The target is a SEC-C domain-containing protein from a Tissierellia bacterium.

Target sequence: MKIIETWRKKAENGSPEERNYFYAYYLEEEKKAYEKLLAQYPEGFEGTVAELAQHFDLDEDVLGGFLEGINDSLKEKLSVEELELNSHIKLDIDLHSLYYNMLGAKAKWLYELPEWDALLSKEEKMSIRSSFRQDTTLRSKKIGRNDPCPCGSGKKYKYCCME

Starting antibody Fv, numbered sequentially along each chain: VH: QVQLQESGPGLVKPSETLSLTCSVSGASDPYPYWIWIRQPAGKGLEWIGRFSKVSGAVYNPSLRSRVTMSVDTSKNQFSLKLTSVTAADTAVYYCARTDLTKGLPHFFQYWGQGTLVTVSS VL: DIQMTQSPATLSASVGDRVSITCRASQSLLFRLAWYQQKPGKAPKLLIYKLSNLASGVPSRFSGSGSGSEFTLTISSLQPDDFAIYYCQQSQGSTTTFGQGTKVEIK

Predicted starting complex, target first:
Amino acid sequence: MKIIETWRKKAENGSPEERNYFYAYYLEEEKKAYEKLLAQYPEGFEGTVAELAQHFDLDEDVLGGFLEGINDSLKEKLSVEELELNSHIKLDIDLHSLYYNMLGAKAKWLYELPEWDALLSKEEKMSIRSSFRQDTTLRSKKIGRNDPCPCGSGKKYKYCCME
Amino acid sequence: QVQLQESGPGLVKPSETLSLTCSVSGASDPYPYWIWIRQPAGKGLEWIGRFSKVSGAVYNPSLRSRVTMSVDTSKNQFSLKLTSVTAADTAVYYCARTDLTKGLPHFFQYWGQGTLVTVSS
Amino acid sequence: DIQMTQSPATLSASVGDRVSITCRASQSLLFRLAWYQQKPGKAPKLLIYKLSNLASGVPSRFSGSGSGSEFTLTISSLQPDDFAIYYCQQSQGSTTTFGQGTKVEIK
């Protein structure tokens, strides 16, 4: 059984109240997993998905969410849609990308983890944050109404992405 | 069907080491948590600790200095050692395990029948 | 470490009664809360996991509820087979703890 399907069954189905309660649970589990991952850096993880679940003390129903969420911060991306409990994976963390992506997700509970203090200096954190702010500001300020849309559609920004 | 069975001496002298083994049959989850739990007569359940081949052991802080858990995968056996025992360690000892394949990685789906260990001179 | 306190310690009831057992955590929990039933001379049996999910083979008269730091096991219509000791268990903290137990006995 695909772990992404188990995740979607819980995250996307049920009443809004059930989904919100499950999401609160996921965020707590995710935080604990990142605490451990950051504490053991530079050691990532290599093994089966089932071994990862045990290493990070995660339920089966949150594995897909965790792996999907971290995937853009890995040096070698996973094919998350294909993963099952017996699939072999490697988490090789790109530390600066991880911090940057936590900023992009507005995940304050993650990018403010004290475990970051041993990994990034104050200057490095500020550099990444400045780069993030510049990237979002640049995208907002440089796109005029008649400019091509940055999504690559070929349409003017005012017709495609200006909303 | 998963079955667990505790074995070991039923009588241990004070100050010595209590040693128990849990044998498993029928298991399909290759990466369970293994758990020891004890229960003094007429009292509640006390979690002793958990063991994982992947992440090692986590012990009850009140017992941590005296407890060791290990697994022998070639024999499908999970062991408990508790050193420097006293009469307060007299209890029924249970092994238990989780089942990730049933979505129960933190809950004790399978229990042994329990074995009484008496600490007495 | 998260402490679990059950109430009442002993509950006397008759067949057909609706009974409730409360478990209070020293810190807020979300999903890693379970209930076990134990009969004399036997190992505990998992009844409810993740707050409110019935374990396989458990009758629907059992239900779990609660949030935050207070959780309840309810038996909607007590049966002769239900006279036992009940324990809550949390695994949300770094260690696992059980409540001290609630004995449900014949009135």
């Amino acid at each position: 059984m695909k772990i992404i399907e188990t995740w979607r069954k819980k995250a996307e189905n049920g009443s809004p109240e059930e989904r919100n309660y499950f999401y609160a649970y996921y965020l707590e589990e995710e935080k604990k997993a990142y605490e451990k991952l950051l504490a053991q850096y530079p050691e990532g993880f290599e093994g089966t998905v089932a071994e990862l679940a045990q290493h990070f003390d995660l339920d089966e129903d949150v594995l897909g969410g965790f792996l999907e969420g971290i995937n853009d911060s890995l040096k070698e991306k996973l094919s998350v849609e294909e993963l099952e409990l017996n699939s072999h994976i490697k988490l090789d963390i790109d530390l600066h990308s991880l911090y940057y992506n936590m900023l992009g997700a507005k995940a304050k509970w993650l990018y403010e983890l004290p475990e970051w203090d041993a990994l990034l200096s104050k200057e490095e954190k500020m550099s990444i944050r400045s780069s993030f702010r510049q990237d979002t500001t640049l995208r907002s300020k440089k796109i005029g109404r008649n400019d091509p849309c940055p999504c690559g559609s070929g349409k003017k920004y005012k017709y495609c992405c200006m909303e | 069907q998963v079955q667990l069975q505790e074995s070991g001496p039923g009588l241990v002298k004070p100050s010595e080491t209590l040693s128990l083994t849990c044998s498993v049959s029928g298991a399909s989850d290759p990466y369970p948590y293994w758990i020891w739990i004890r229960q003094p007569a007429g009292k509640g359940l006390e979690w002793i600790g958990r063991f994982s081949k992947v992440s090692g052991a986590v012990y009850n802080p009140s017992l941590r200095s005296r407890v060791t858990m290990s697994v022998d995968t070639s024999k499908n056996q999970f062991s408990l050692k508790l050193t420097s025992v006293t009469a307060a360690d007299t209890a029924v000892y249970y092994c238990a395990r989780t089942d990730l394949t049933k979505g129960l990685p933190h809950f004790f789906q399978y229990w042994g029948q329990g074995t009484l260990v008496t600490v007495s001179s | 470490d998260i402490q679990m306190t059950q109430s009442p310690a002993t509950l006397s009831a008759s067949v057909g009664d609706r009974v409730s057992i409360t478990c209070r955590a020293s810190q807020s929990l979300l999903f890693r809360l379970a209930w076990y039933q134990q009969k004399p001379g036997k190992a505990p049996k998992l009844l409810i996991y993740k707050l409110s999910n019935l374990a396989s083979g458990v009758p629907s008269r059992f239900s779990g509820s609660g949030s935050g730091s207070e959780f309840t096991l309810t038996i909607s219509s007590l049966q002769p087979d239900d006279f036992a000791i009940y324990y809550c268990q949390q695994s949300q903290g770094s260690t696992t703890t059980f409540g001290q137990g609630t004995k449900v006995e014949i009135k």

All structures and binding changes below are computational predictions, not experimental observations.

Round 1. Engineered into the starting design, the VL L51S mutation is predicted to loosen binding sharply. L51, in CDR-L2, rests against target Y21, and with serine there the model cannot place the antibody reliably. A small polar side chain probably makes a poor substitute for leucine beside that aromatic ring.

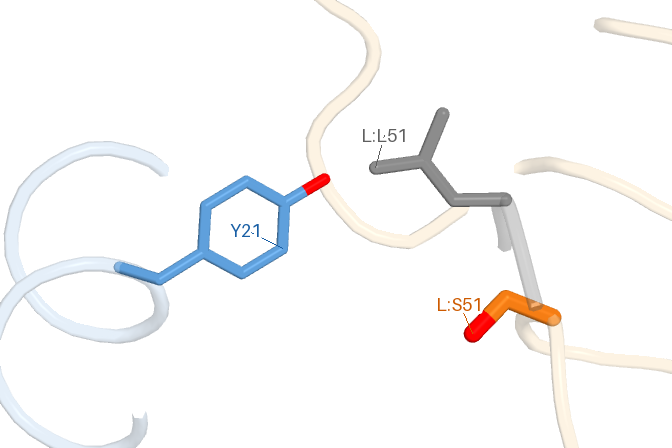
VL L51S beside target Y21, with the old side chain in gray, the new one in orange and target residues in blue. Dashes in these pictures mark polar contacts in a single prediction; the text counts only contacts that most of the models share.

Round 2. VH S55D with VL R32E is called much worse by the model. VH S55 only grazes target Q54 and H55, whereas VL R32, in CDR-L1, forms salt bridges with target E29 and D57 and hydrogen-bonds to the D57 backbone. The variant has no dependable binding geometry. Putting glutamate among those carboxylates is the likelier problem, though the mutations are not separated here.

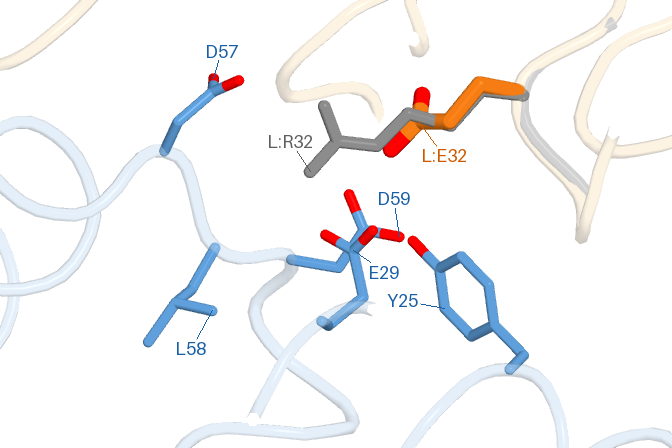
VL R32E laid onto the earlier design's pose, near target Y25, E29, D57 and D59.

Round 3. Combining VH P32L, R50H and L100Q with VL R32Q greatly decreases predicted affinity. In the baseline, VH P32 makes a backbone hydrogen bond to target Q54, VH R50 skims target D57, and VH L100 lies against target A50 and L85. Glutamine would supply neither that leucine's hydrophobic surface nor the charge of VL R32. The pose is again uncertain, and no single mutation can be blamed.

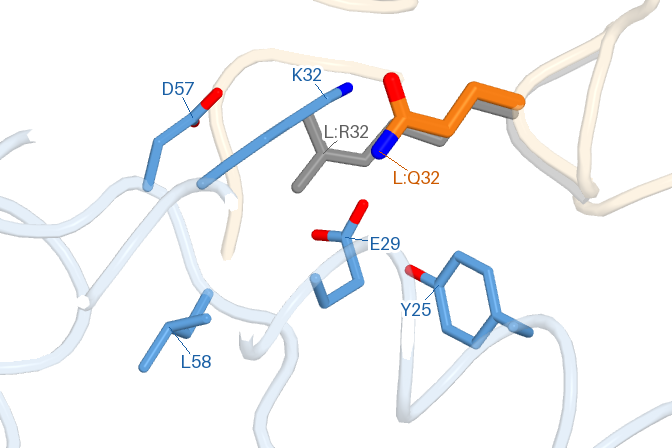
VL R32Q laid onto the earlier design's pose, near target Y25, E29, K32 and D57.

Round 4. VL L30F makes predicted binding much stronger. The CDR-L1 leucine contacts target Y21 and Y25 and has a backbone hydrogen bond to Y21. Phenylalanine keeps all of that and also reaches target A24 and E28, so the broader ring seems to cover this helix face better. The gain comes despite lost hydrogen bonds from VH P32 and Y33 and a lost VH P105 contact. This becomes the baseline.

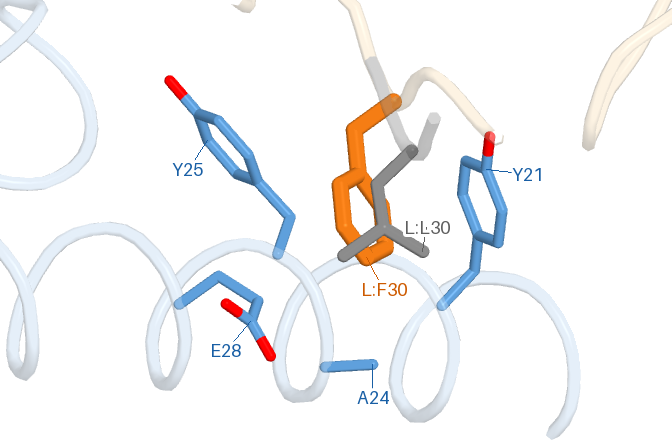
VL L30F against target Y21, A24, Y25 and E28.

Round 5. Added to the baseline, VH Y33L and VL K50R are expected to loosen binding. Leucine at VH 33 touches target Q54, as tyrosine did. Arginine at VL 50 retains the salt bridge to target D61, adds one to D59 and hydrogen-bonds to Y25, while still sitting near the positive target K10. Meanwhile, VH H106 loses its hydrogen bond to target D59 and VL S67 leaves target Y21. Those losses may offset the gains, but the contacts don't clearly explain the drop.

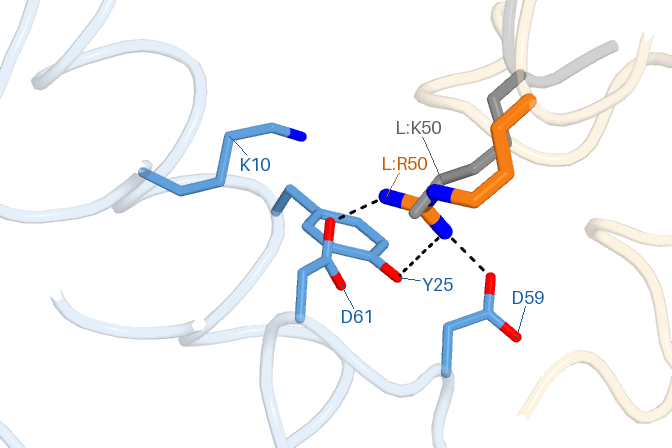
VL K50R among target K10, Y25, D59 and D61.

Round 6. For VH V54F and P105E with VL F30K and R32E, the computed call is far worse. VH V54, in CDR-H2, normally nestles against target E51, Q54 and H55, and VH P105 brushes target D59. The set adds bulk at the first site and negative charge at the second, removes the helpful VL F30 ring and reverses the charge at VL 32. Any of these could contribute, and the model finds no trustworthy arrangement.

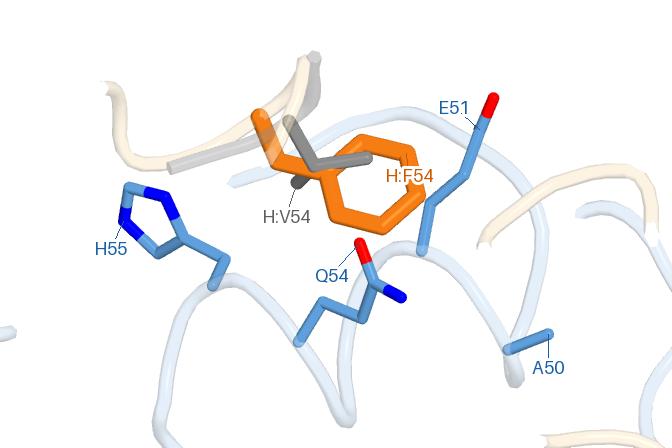
VH V54F laid onto the earlier design's pose, near target A50, E51, Q54 and H55.

Round 7. Together, VH S52A, V54S and H106R plus VL R32H decrease modelled affinity. VH A52 cannot make serine's hydrogen bond to target Q54, and VH S54 gives up most of valine's contact. Histidine at VL 32 hydrogen-bonds to target Y25 and D59 but loses the salt bridges. VH R106 takes over the bridge to target E29, at the cost of its predecessor's bond to D59 and an approach to the positive target K32. Relocating the arginine apparently doesn't cover the combined losses.

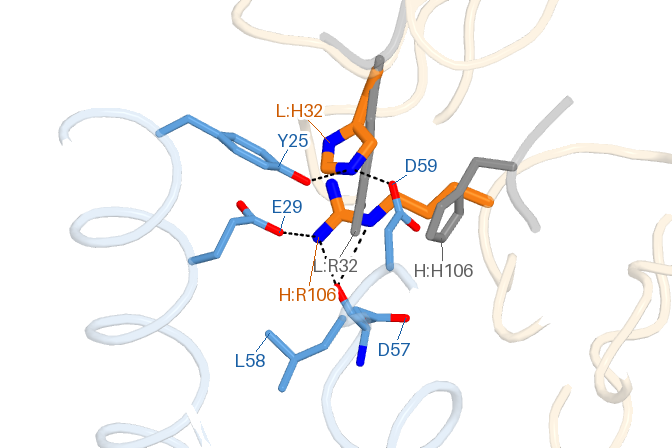
VL R32H and VH H106R around target Y25, E29, D57 and D59.

Round 8. VH P105R makes computed binding far weaker. This CDR-H3 proline has only a light contact with target D59. Arginine forms no salt bridge there and just skirts target A50, A53, Q54 and L58. VH P32, Y33 and S52 actually gain contacts, so the interface alone doesn't account for the result. Proline may be holding the loop in shape.

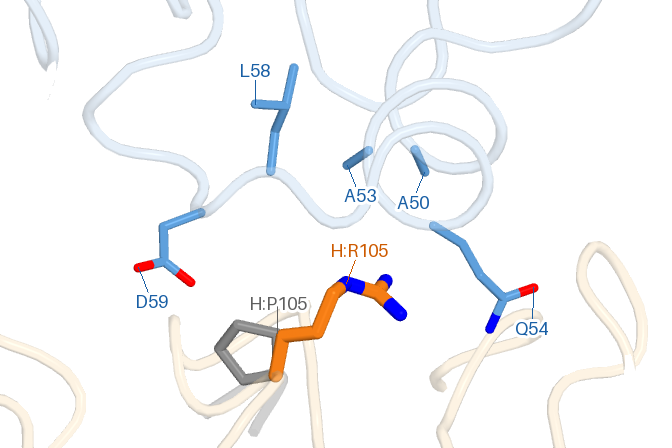
VH P105R near target A50, A53, Q54, L58 and D59.

Round 9. Built into the baseline, VL F31Y and Q92R are predicted to tighten binding. Tyrosine preserves the ring contacts with target Y21, F22 and Y25 and adds a hydrogen bond to the F22 backbone. In CDR-L3, position 92 trades a backbone hydrogen bond to target K32 for a salt bridge with target E28, though the arginine sits near K32's like charge. VL R32 also gains a hydrogen bond to target Y25. Either mutation could be responsible, and both are carried forward.

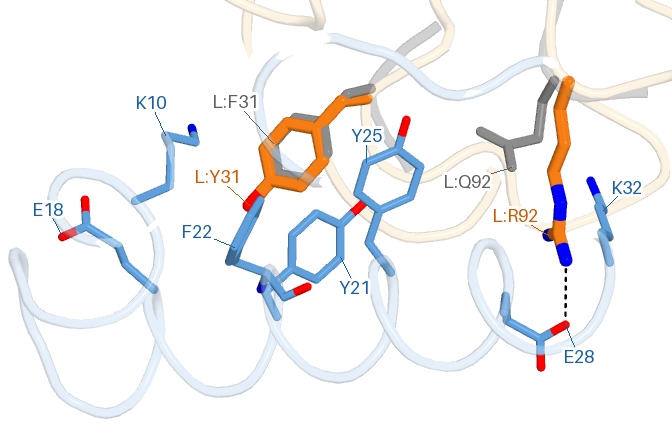
VL F31Y and Q92R with target Y21, F22, Y25, E28 and K32.

Round 10. VH V54H gets a predicted verdict of much worse. Valine touches target E51, Q54 and H55, but histidine keeps only E51. VH Y31 also loses its hold on target T48 and A50, and VL Y31 loses its new hydrogen bond. With serine and phenylalanine also appearing in losing variants, this spot seems to suit a compact hydrophobic side chain.

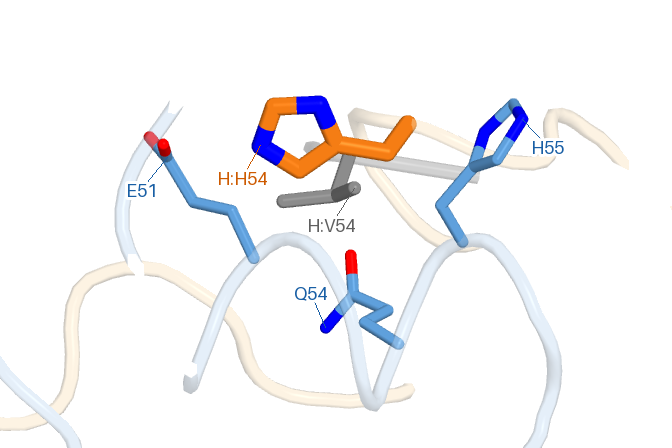
VH V54H beside target E51, Q54 and H55.

Round 11. The VH Y33G and S55D changes leave predicted affinity about where it was. Glycine gives up most of the tyrosine's contact with target Q54, and VH S52 loses its hydrogen bond to that residue. The previously marginal position 55 now forms a salt bridge with target K36 and a hydrogen bond with target H55. These effects may cancel, and neither mutation is kept. Tolerance of S55D here adds to the suspicion of VL R32E in round 2.

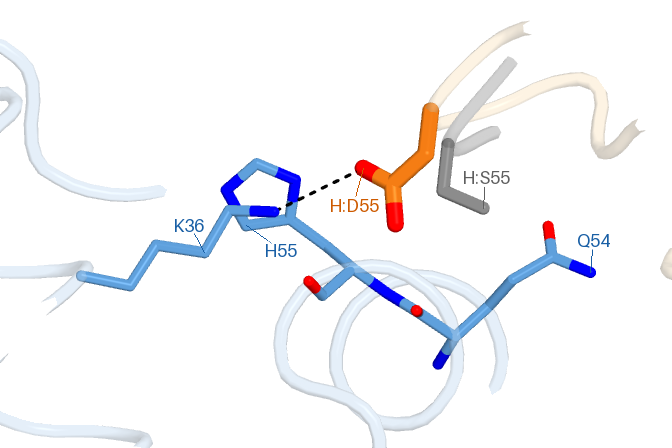
VH S55D near target K36, Q54 and H55.

Round 12. VH Y33F with H106G makes modelled binding essentially no different. Phenylalanine still meets target Q54, suggesting the hydroxyl is dispensable. In this baseline, VH H106 is only loosely associated with target D57, L58 and D59, so losing that contact plausibly costs little. The baseline stays unchanged.

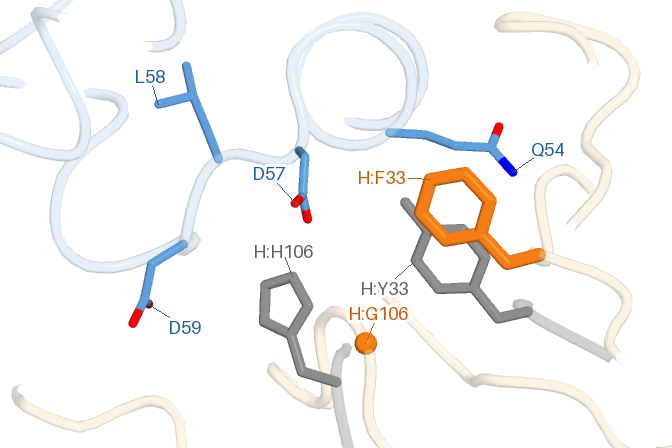
VH Y33F and H106G near target Q54, D57, L58 and D59.

Round 13. Introduced together, VH S52T, K102N, G103N and H106G are expected to tighten binding. Threonine replaces serine's hydrogen bond to target Q54 with a packing contact. Where glycine merely brushed target E60, N103 lies against it and hydrogen-bonds to target D61. Position 102 has no lasting target contact before or after, and G106 has none either. An amide donor suits this acidic stretch, making N103 a plausible contributor, but it isn't isolated. The whole set enters the baseline.

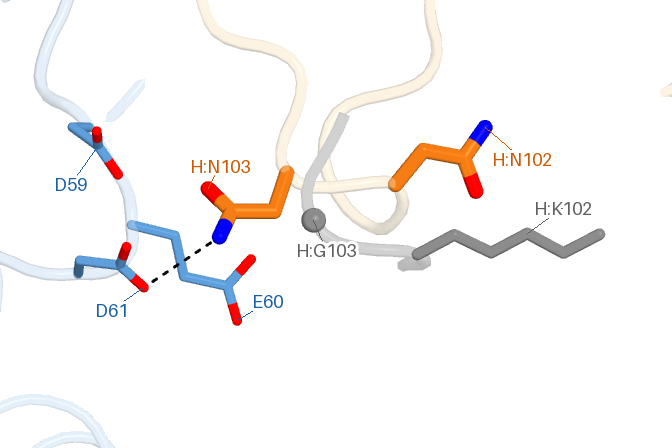
VH G103N and K102N near target D59, E60 and D61.

Round 14. VH N103Y with VL L51I is called worse in the prediction. Tyrosine loses asparagine's contacts with target E60 and D61, and isoleucine loses leucine's by now faint contact with target Y21. Neither replacement engages the target steadily, and their shares of the loss are unknown.

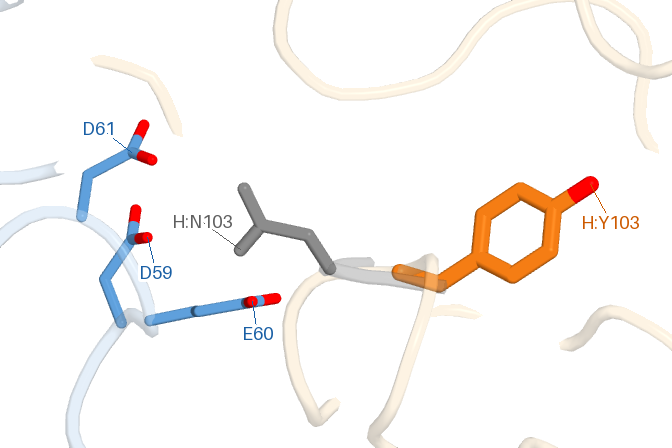
VH N103Y near target D59, E60 and D61.

The best design overall is the one from round 13, carrying VH S52T, K102N, G103N and H106G with VL L30F, F31Y and Q92R. It is predicted to bind far better than the start, with a confidently modelled interface.

Final sequence: VH: QVQLQESGPGLVKPSETLSLTCSVSGASDPYPYWIWIRQPAGKGLEWIGRFTKVSGAVYNPSLRSRVTMSVDTSKNQFSLKLTSVTAADTAVYYCARTDLTNNLPGFFQYWGQGTLVTVSS VL: DIQMTQSPATLSASVGDRVSITCRASQSLFYRLAWYQQKPGKAPKLLIYKLSNLASGVPSRFSGSGSGSEFTLTISSLQPDDFAIYYCQQSRGSTTTFGQGTKVEIK

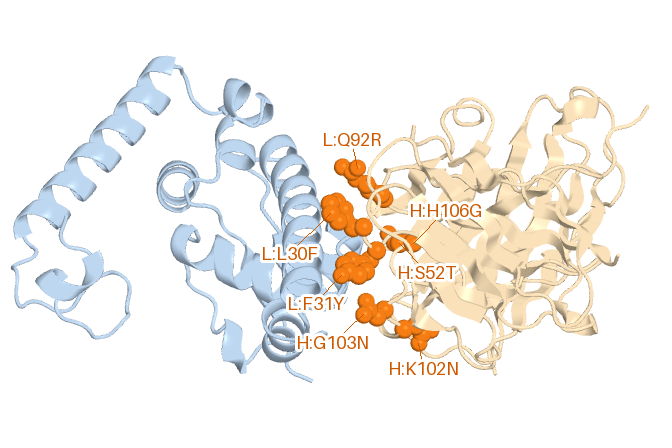
The whole final complex, with the target pale blue, the binder pale orange and side chains that differ from the start as orange spheres.

For this target, the predictions favor aromatic side chains at VL 30 and 31 over the helix bearing target Y21, F22 and Y25, with VL F30 the clearest single gain. They favor positive residues facing the acidic surface: VL R32 at target E29 and D57, VL K50 at target D59 and D61, and probably VL R92 at target E28. VH N103 offers that surface a neutral hydrogen-bond donor. Around target A50 to H55, they favor keeping VH Y31, a compact hydrophobic V54 and L100, while VH 33 and 106 look more forgiving.

The substitutions they most clearly disfavor are serine at VL 51, histidine at VH 54 and arginine at VH 105. Replacing VL R32 also looks risky, although it is only ever changed alongside other mutations. Added positive charge is no general fix, and seems useful only where it reaches a carboxylate without disturbing its neighbors.